The target is Fas apoptotic inhibitory molecule 1, and the binder is a nanobody of 125 residues, numbered here straight along the chain.

Target sequence: MTDKQDIVAHWSVPVHDRIYEIEFEHGTASGKRVIRVDGKEILRRNWMFSLVGKEIFDIGKFKCVINVEALGTFLYEYTLEVNGKSYEKFREEVAKKLKSWTTILDGQETRICLDKGTMDIWVNGQKMNTAGEFLEDGTKTHFEIGRNVCYVKATSSGNKKLGFIYQLYINNNEIITSDK

Starting binder: QVQLVESGGGSVQAGGSLRLSCAASGSTFSRLNMGWFRQAPGKEREGVAALSSSGTSSYYADSVKGRFTVSLDNAKNTVYLQMNSLKPEDTALYYCAALPIPIIPLRFPEYVDYWGQGTQVTVSA

The predicted pose of the binder on its target:
């Protein structure tokens, strides 16, 4: 937020409880490196002898590495690794594991995130207490957001290999959102 | 591969309590979703309770809600089924199961990855 002239990269890292926003500054003459997470500076090097290399840092439980590689004179490539995987592969795996919905609830933008493997539910970063109900071909997972009565319905597609269909209901209305 | 061993079954009078245990072992144990099924004589196997690998999400059949509680002890790799206020209709062979997700479709027992051998629970009037 404070100095934008050397910001060279930005990554969004969506996880269960939040989306981490990572900014990276690099001074191509001084070797300056600054890492910010959600606007908060977590690492600063005002001068570096080497203009390339790695910066290792944590966001929550995730070990991250920013790689700075030279493409030519004063031309650099910046990449992020999350838990030893490229950023792109991490994003792909997250999309397979999580399903999220975004809606306006009681005047507030609300992100509801489901872990498909555990049926744990996060609402704007808060893990919810849930109560489960068996269906003939799946389950309902009930939770509350304030006075709103919510559930995720997970039903069999009819084929074990095709998995389950996940639908969010708030006050008995289905919430439909696009991934992204 | 995963091996599941149930214990804690037995005979009890109506109104009593039992705690079933399911010890799991294997190279990939630590993140399993675990469920309990039961089968009474002459009836189909039915889902009773399930617990996500995180221990946060639990599921119960309507017939046992409020009486049974499923829990996890990560240090012992053991899932428990605490059965309180037992009724004669709870008499069954109880099976522990490992699940791909904590959803137990009552009509699709083939979704179960691994079954235990079962432990008998008998509730007398």
């Amino acid at each position: 937020m404070t100095d934008k002239q050397d910001i060279v990269a930005h990554w969004s890292v969506p996880v269960h409880d939040r989306i981490y926003e990572i900014e990276f500054e690099h001074g191509t003459a001084s070797g300056k490196r600054v890492i910010r997470v959600d606007g908060k500076e977590i690492l600063r090097r005002n001068w570096m002898f080497s203009l390339v290399g790695k910066e290792i840092f944590d966001i929550g439980k995730f070990k991250c590495v920013i790689n700075v590689e030279a493409l030519g004179t004063f031309l650099y490539e910046y990449t992020l690794e999350v838990n030893g995987k490229s950023y792109e592969k991490f994003r792909e795996e997250v999309a397979k594991k999580l399903k999220s919905w975004t809606t306006i609830l009681d005047g507030q933008e609300t992100r509801i995130c489901l872990d498909k493997g555990t049926m744990d539910i996060w609402v704007n970063g808060q893990k919810m207490n849930t109560a489960g109900e068996f269906l003939e071909d799946g389950t309902k997972t009930h939770f509350e957001i304030g006075r709103n009565v919510c559930y995720v319905k997970a039903t069999s597609s009819g084929n074990k290999k095709l998995g389950f269909i996940y639908q969010l209901y708030i006050n008995n209305n289905e919430i439909i959102t696009s991934d992204k | 591969q995963v091996q599941l061993v149930e214990s804690g079954g037995g005979s009890v009078q109506a109104g009593g309590s039992l705690r079933l245990s399911c010890a799991a072992s294997g190279s990939t144990f630590s993140r399993l979703n675990m469920g309990w099924f039961r089968q009474a004589p002459g009836k189909e196997r039915e889902g009773v309770a399930a617990l996500s690998s995180s221990g946060t999400s639990s599921y119960y059949a309507d017939s046992v809600k409020g009486r049974f509680t499923v829990s996890l002890d990560n240090a012992k790799n053991t899932v428990y089924l605490q059965m309180n206020s037992l009724k004669p209709e709870d008499t069954a062979l109880y099976y522990c199961a490992a699940l791909p997700i904590p959803i137990i479709p009552l009509r699709f027992p083939e979704y179960v990855d691994y079954w235990g051998q079962g432990t008998q629970v008998t509730v007398s009037a």

Every structure, gain, loss and tie described below is a computational estimate, not a laboratory measurement.

### Round 1: F29V and S58T

Two changes go into the binder together: F29V in CDR1, the first binding loop, and S58T in CDR2, the second. The model gives the starting binder no dependable placement on the target, so neither F29 nor S58 can be assigned a contact. The predicted outcome for binding is no change, and the starting binder stays the current lead. The new version has no reliable placement either. Both swaps keep the general character of the side chain, greasy for greasy and hydroxyl for hydroxyl, which may be why little moves.

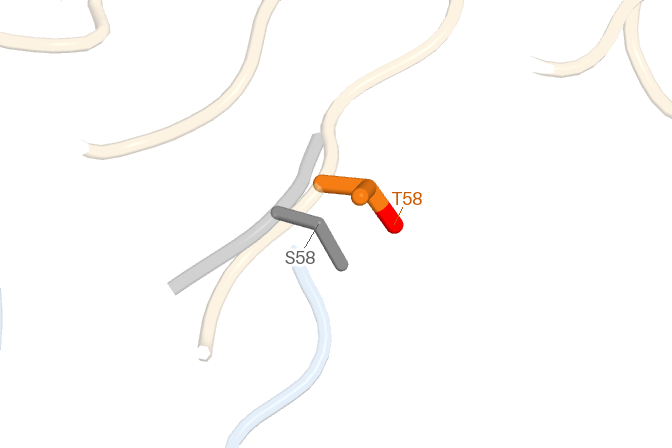
Close-up of S58T in CDR2, old side chain gray and new one orange, with no target residue near enough to be drawn. In every panel, a dashed line is a polar contact in that particular model; only those that persist from model to model count as bonds in the text.

### Round 2: T56S

The change is T56S, in CDR2. What T56 touches in the lead is still unknown. In simulations of the complex, the T56S variant is predicted to bind about as favorably as the current lead, which therefore stays in place. The pose remains uncertain, so contacts cannot explain the tie. Serine does keep threonine's hydroxyl and loses only a methyl group, a small edit by any standard.

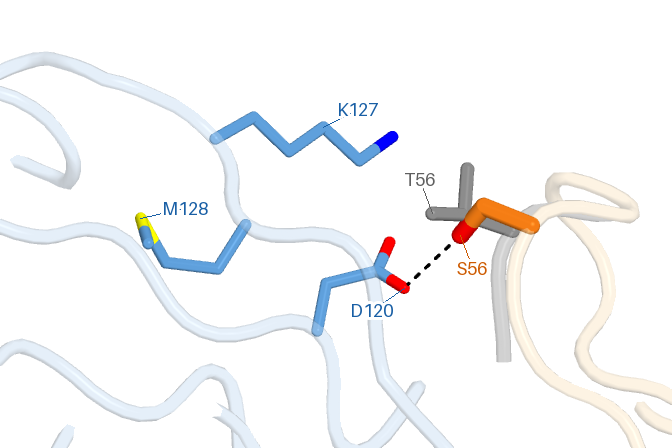
Close-up of T56S in CDR2, with target residues D120, K127 and M128.

### Round 3: I104L and D113W

Both changes fall in CDR3, the third and longest binding loop: I104L near its middle and D113W near its end. Neither old residue has a contact that can be trusted. With the pair in place, the binder likely ranks below the current lead, and neither change is kept. No clear pose emerges to say why. I104L is a mild swap between greasy side chains, while D113W trades a small acid for a bulky aromatic, so the tryptophan may be the more disruptive of the two, though the pair was never separated.

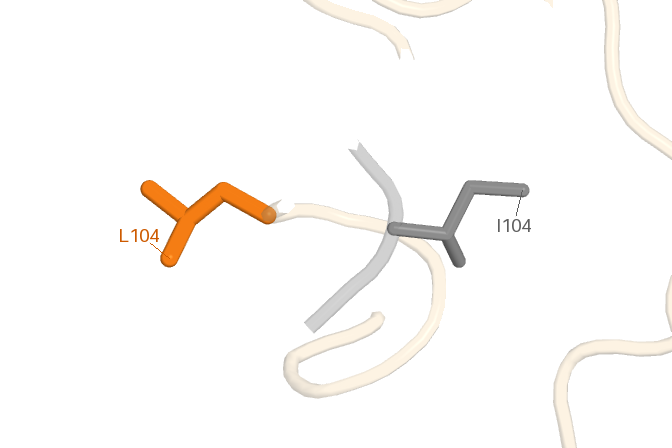
Close-up of I104L in CDR3, the old binder laid onto the new pose, with no target residue near enough to be drawn.

### Round 4: T56I and S57E

Two neighbors in CDR2 change: T56I and S57E. Their contacts in the lead are unresolved. Adding both should make binding weaker, by the model's estimate, so the lead is unchanged. Again the pose is too uncertain to read. Two small polar side chains have become one greasy and one negatively charged, and either shift in character could be the trouble.

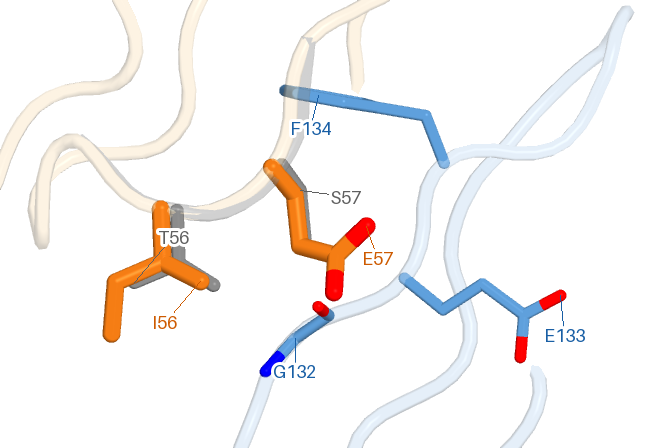
Close-up of T56I and S57E in CDR2, the old binder laid onto the new pose, with target residues G132, E133 and F134.

### Round 5: S57K

Position 57 changes again, this time alone: S57K. The serine's role is still unclear. The S57K binder is predicted to hold the target more loosely than the lead, and the change is dropped. There are no reliable contacts to inspect, but because this is a single change, the predicted loss belongs to the lysine. Its length or its positive charge may suit this spot poorly.

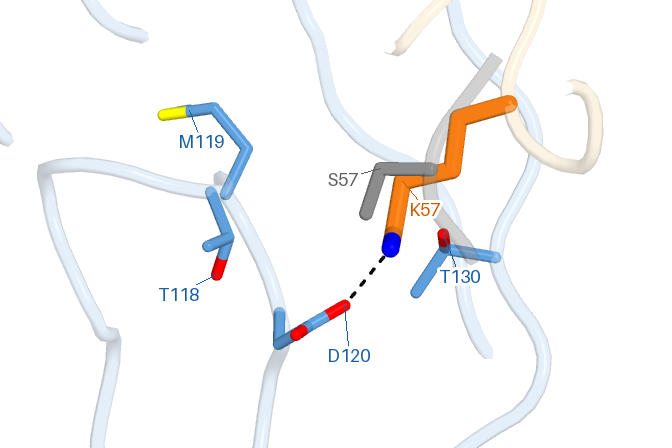
Close-up of S57K in CDR2, with target residues T118, M119, D120 and T130.

### Round 6: Y111A

In CDR3, Y111A cuts a large aromatic side chain down to a single methyl group. Where Y111 sits against the target is not yet settled. The predicted outcome is a decline, and Y111 stays. The variant's pose is no clearer than the lead's, but the change stands alone, so the tyrosine side chain seems to matter. The likeliest loss is its broad aromatic surface.

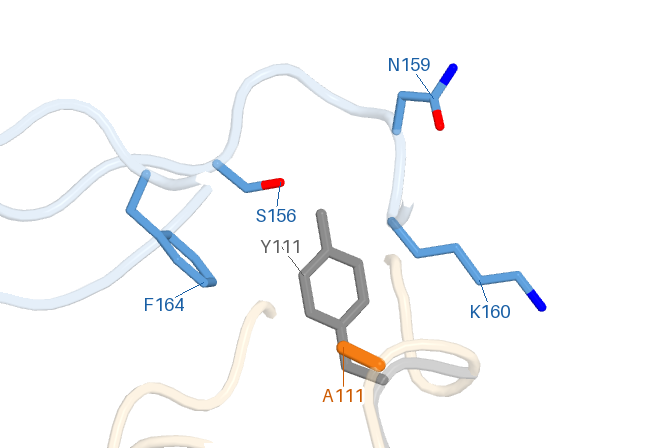
Close-up of Y111A in CDR3, with target residues S156, N159, K160 and F164.

### Round 7: N33R and S57D

N33R in CDR1 is paired with S57D in CDR2. Neither N33 nor S57 has an established contact in the lead. In simulations, this variant is predicted to bind less favorably than the current lead, and both changes are set aside. The pose gives no explanation. Each change puts a charge where there was a neutral polar side chain, and burying a charge without a good partner is costly, but the blame cannot be divided between them.

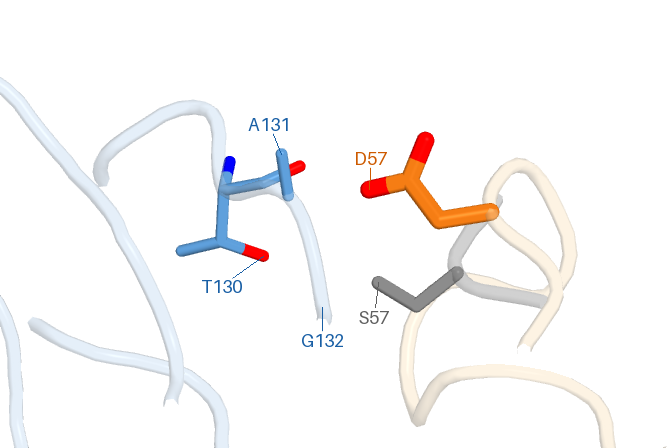
Close-up of S57D in CDR2, the old binder laid onto the new pose, with target residues T130, A131 and G132.

### Round 8: P102Q and P105V

Two CDR3 prolines are replaced, in P102Q and P105V. What they touch in the lead is unknown. The binder with both likely ranks below the lead, so the prolines remain. With no trustworthy pose, the contacts are silent. Proline restricts the backbone, and losing two may let the loop wander, but that is only a possibility.

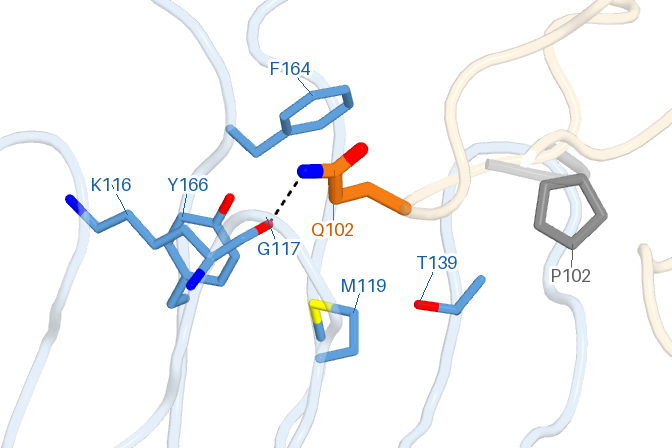
Close-up of P102Q in CDR3, the old binder laid onto the new pose, with target residues K116, G117, M119, T139, F164 and Y166.

### Round 9: S57N and I103V

S57N in CDR2 joins I103V in CDR3. As before, the old residues have no dependable contacts. Together the changes should make binding tighter, according to the model, and both are carried forward in a new lead.

Now a readable pose appears. The N57 side chain hydrogen-bonds to the backbone of the target's T118 and M119 and to D120 and T130, and it also rests against M119. V103 nestles among M119, G138, T139, A154 and F164. A neutral amide that can hydrogen-bond in several directions plausibly suits the polar patch around N57, but the pair shares the credit.

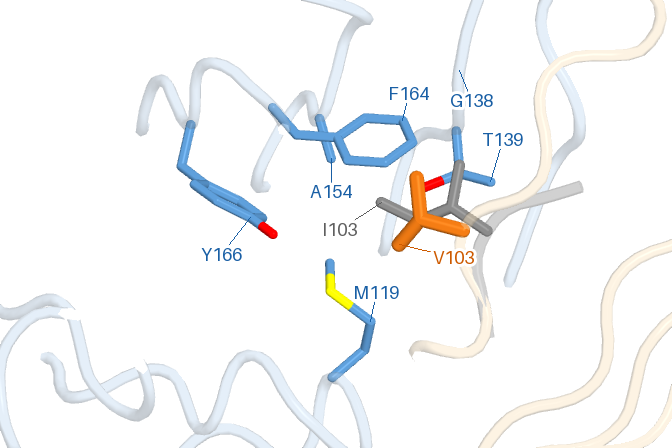
Close-up of I103V in CDR3, with target residues M119, G138, T139, A154, F164 and Y166.

### Round 10: I104P and P105Q

Adjacent CDR3 residues change: I104P and P105Q. In the lead, I104 only grazes the target's F134, while P105 sits against D137 and F164. The new version is predicted to bind the target more tightly, and it becomes the current lead.

P104 now lies against M119, A154 and F164, and Q105 keeps F164. Elsewhere, the binder's K65 gains a salt bridge with E133, while T56 loses a hydrogen bond to K127. Compact, greasy proline probably fits this nonpolar patch well, though the two changes were not tested apart.

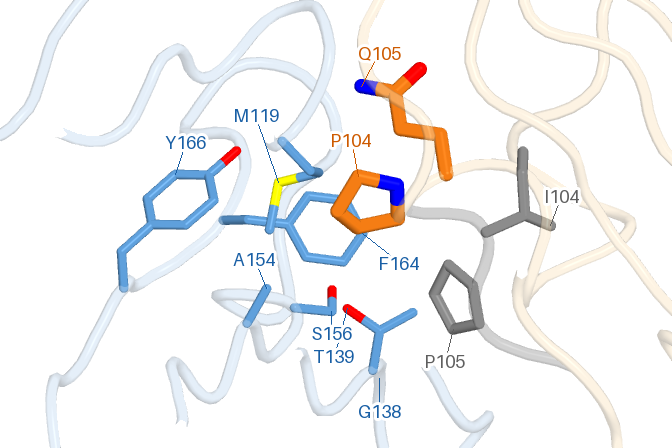
Close-up of I104P and P105Q in CDR3, with target residues M119, G138, T139, A154, S156, F164 and Y166.

### Round 11: S52P and F108P

Two prolines go in: S52P in CDR2 and F108P in CDR3. S52 leans on the target's T118, and F108 covers D137, G138, S156 and F164. The predicted outcome is a decline, and the lead stands.

P52 has only a faint touch on T118, and P108 holds nothing steadily. N33 also loses its hydrogen bond to the backbone of G117. The missing aromatic surface at 108 is a likely part of the cost, though S52P may contribute.

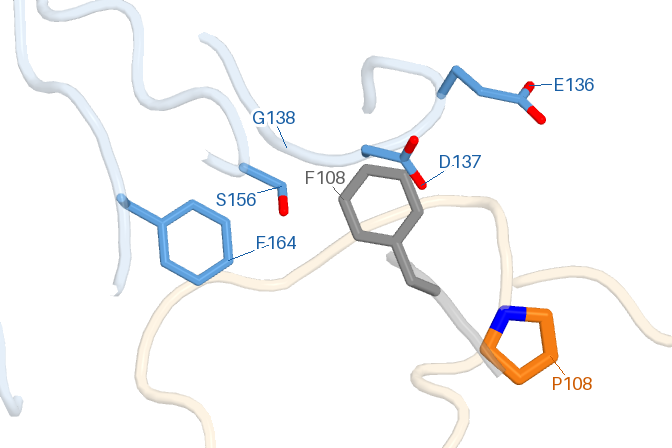
Close-up of F108P in CDR3, with target residues E136, D137, G138, S156 and F164.

### Round 12: N57S and P104L

N57S returns position 57 to its original serine, while P104L alters CDR3. N57 hydrogen-bonds to the backbone of T118 and to D120 and T130, and touches M119; P104 lies against M119, A154 and F164. In simulations, the double variant is predicted to bind far less favorably than the current lead, and neither change is kept. The model can no longer place the binder with confidence. Serine's shorter side chain may not span N57's several partners, but leucine at 104 could be equally to blame.

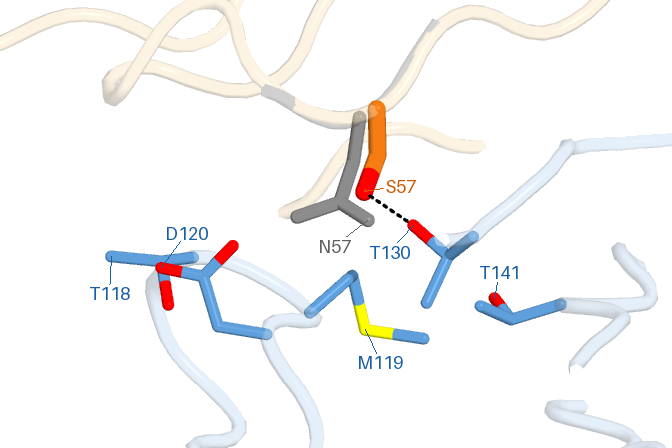
Close-up of N57S in CDR2, with target residues T118, M119, D120, T130 and T141.

### Round 13: A50P and S52Y

Both changes are in CDR2: A50P and S52Y. A50 rests on the target's F134, and S52 on T118. With both, the binder likely ranks far below the lead, which stays as it was. The pose dissolves here too. Both old residues are small and sit at the interface, so bulk is a reasonable suspect, with tyrosine the larger intrusion.

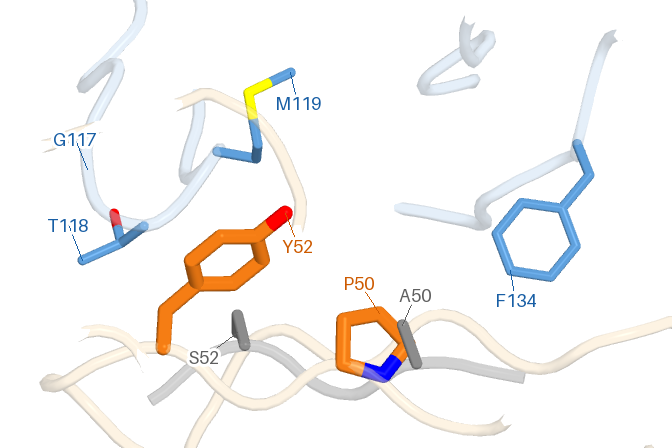
Close-up of A50P and S52Y in CDR2, with target residues G117, T118, M119 and F134.

### Round 14: I101G

One change, in CDR3: I101G. In the lead, I101 has no lasting contact with the target. Adding I101G should make binding much tighter, on the model's estimate, and it is carried forward.

G101 itself merely brushes G117. In CDR2, T56 swaps its hydrogen bond to D120 for one to K127, and N57 regains one to the backbone of M119. These modest shifts don't account for so large a predicted gain. Removing an exposed greasy side chain, or the flexibility of glycine, may help.

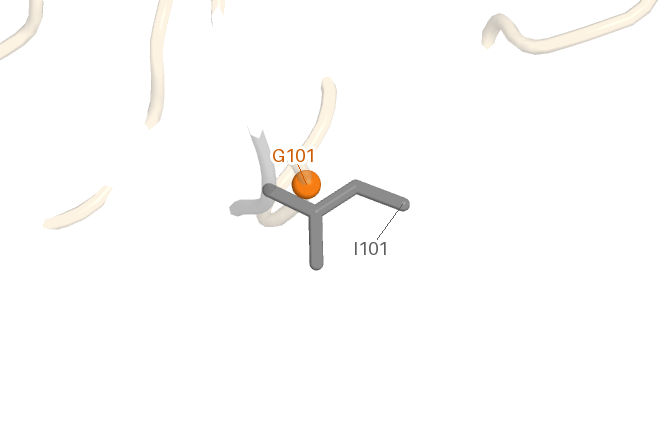
Close-up of I101G in CDR3, with no target residue near enough to be drawn.

### Round 15: P102W and R107L

CDR3 takes two more changes, P102W and R107L. P102 lightly touches K116, G117 and Y166. R107 does more: it packs against F134, E136 and G138, and its side chain hydrogen-bonds to the backbone of L135 and E136. The double variant is predicted to hold the target far more loosely, so the lead is unchanged.

W102 does settle on K116 and G117, but L107 keeps only packing, against F134, D137 and G138. Leucine cannot hydrogen-bond through its side chain, which probably explains part of the loss; the tryptophan's share is unknown.

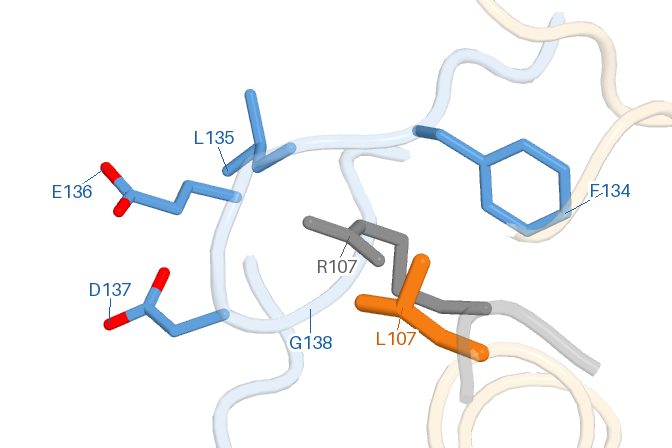
Close-up of R107L in CDR3, with target residues F134, L135, E136, D137 and G138.

### Round 16: T56S

T56S is tried again, now on the improved binder. T56 hydrogen-bonds to K127 and packs against it. The predicted outcome is no real change, and the lead keeps its threonine. S56 retains the hydrogen bond but not the packing, while Y111 picks up a contact with F164. The shared hydroxyl is the likely reason the two residues look interchangeable.

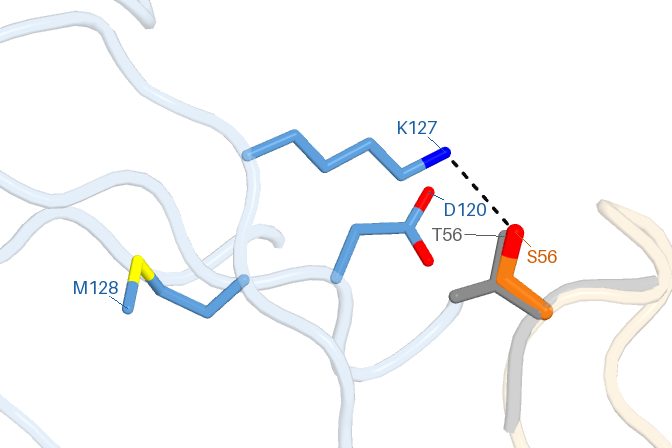
Close-up of T56S in CDR2, with target residues D120, K127 and M128.

### What this target wants from a binder

The overall best is the binder from round 14, carrying S57N, I101G, I103V, I104P and P105Q. It is predicted to bind far better than the start, with moderate confidence in its interface.

Final binder: QVQLVESGGGSVQAGGSLRLSCAASGSTFSRLNMGWFRQAPGKEREGVAALSSSGTNSYYADSVKGRFTVSLDNAKNTVYLQMNSLKPEDTALYYCAALPGPVPQLRFPEYVDYWGQGTQVTVSA

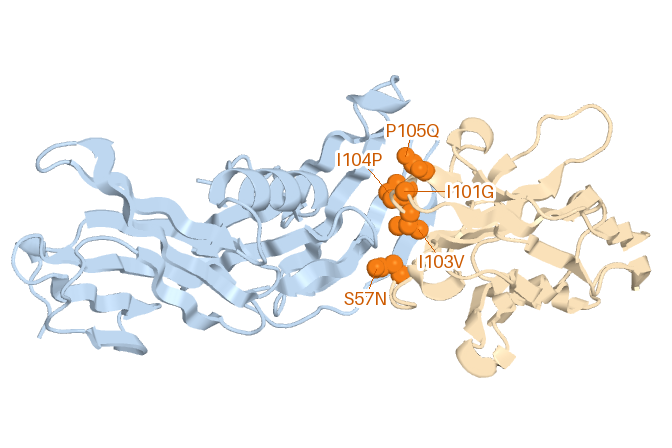
The whole final complex, target pale blue and binder pale orange, with the side chains that differ from the start as orange spheres.

The predictions favor a polar CDR2 beside a largely nonpolar CDR3. At 57, a neutral side chain that hydrogen-bonds looks best: asparagine reaches T118, M119, D120 and T130, while lysine alone, and aspartate or glutamate in pairs, fared worse. Position 56 accepts threonine or serine. Positions 50 and 52 hold small residues against F134 and T118, and the larger replacements tried there did poorly, always in combination.

In CDR3, V103 and P104 meet the patch around M119, with P104 also reaching A154 and F164. Leucine at 104 appeared in two losing pairs, so proline is the safer choice. F108 offers aromatic surface to F164 and its neighbors, R107 pairs packing with hydrogen bonds to the backbone of L135 and E136, and Y111 rests on K160. Trimming Y111 to alanine brought a predicted loss on its own; the cases for F108 and R107 rest on paired changes. Glycine at 101 is strongly favored, though the contacts don't show why.

What to avoid, then, is charge at 57, bulk at 50 and 52, and the loss of the large side chains at 107, 108 and 111.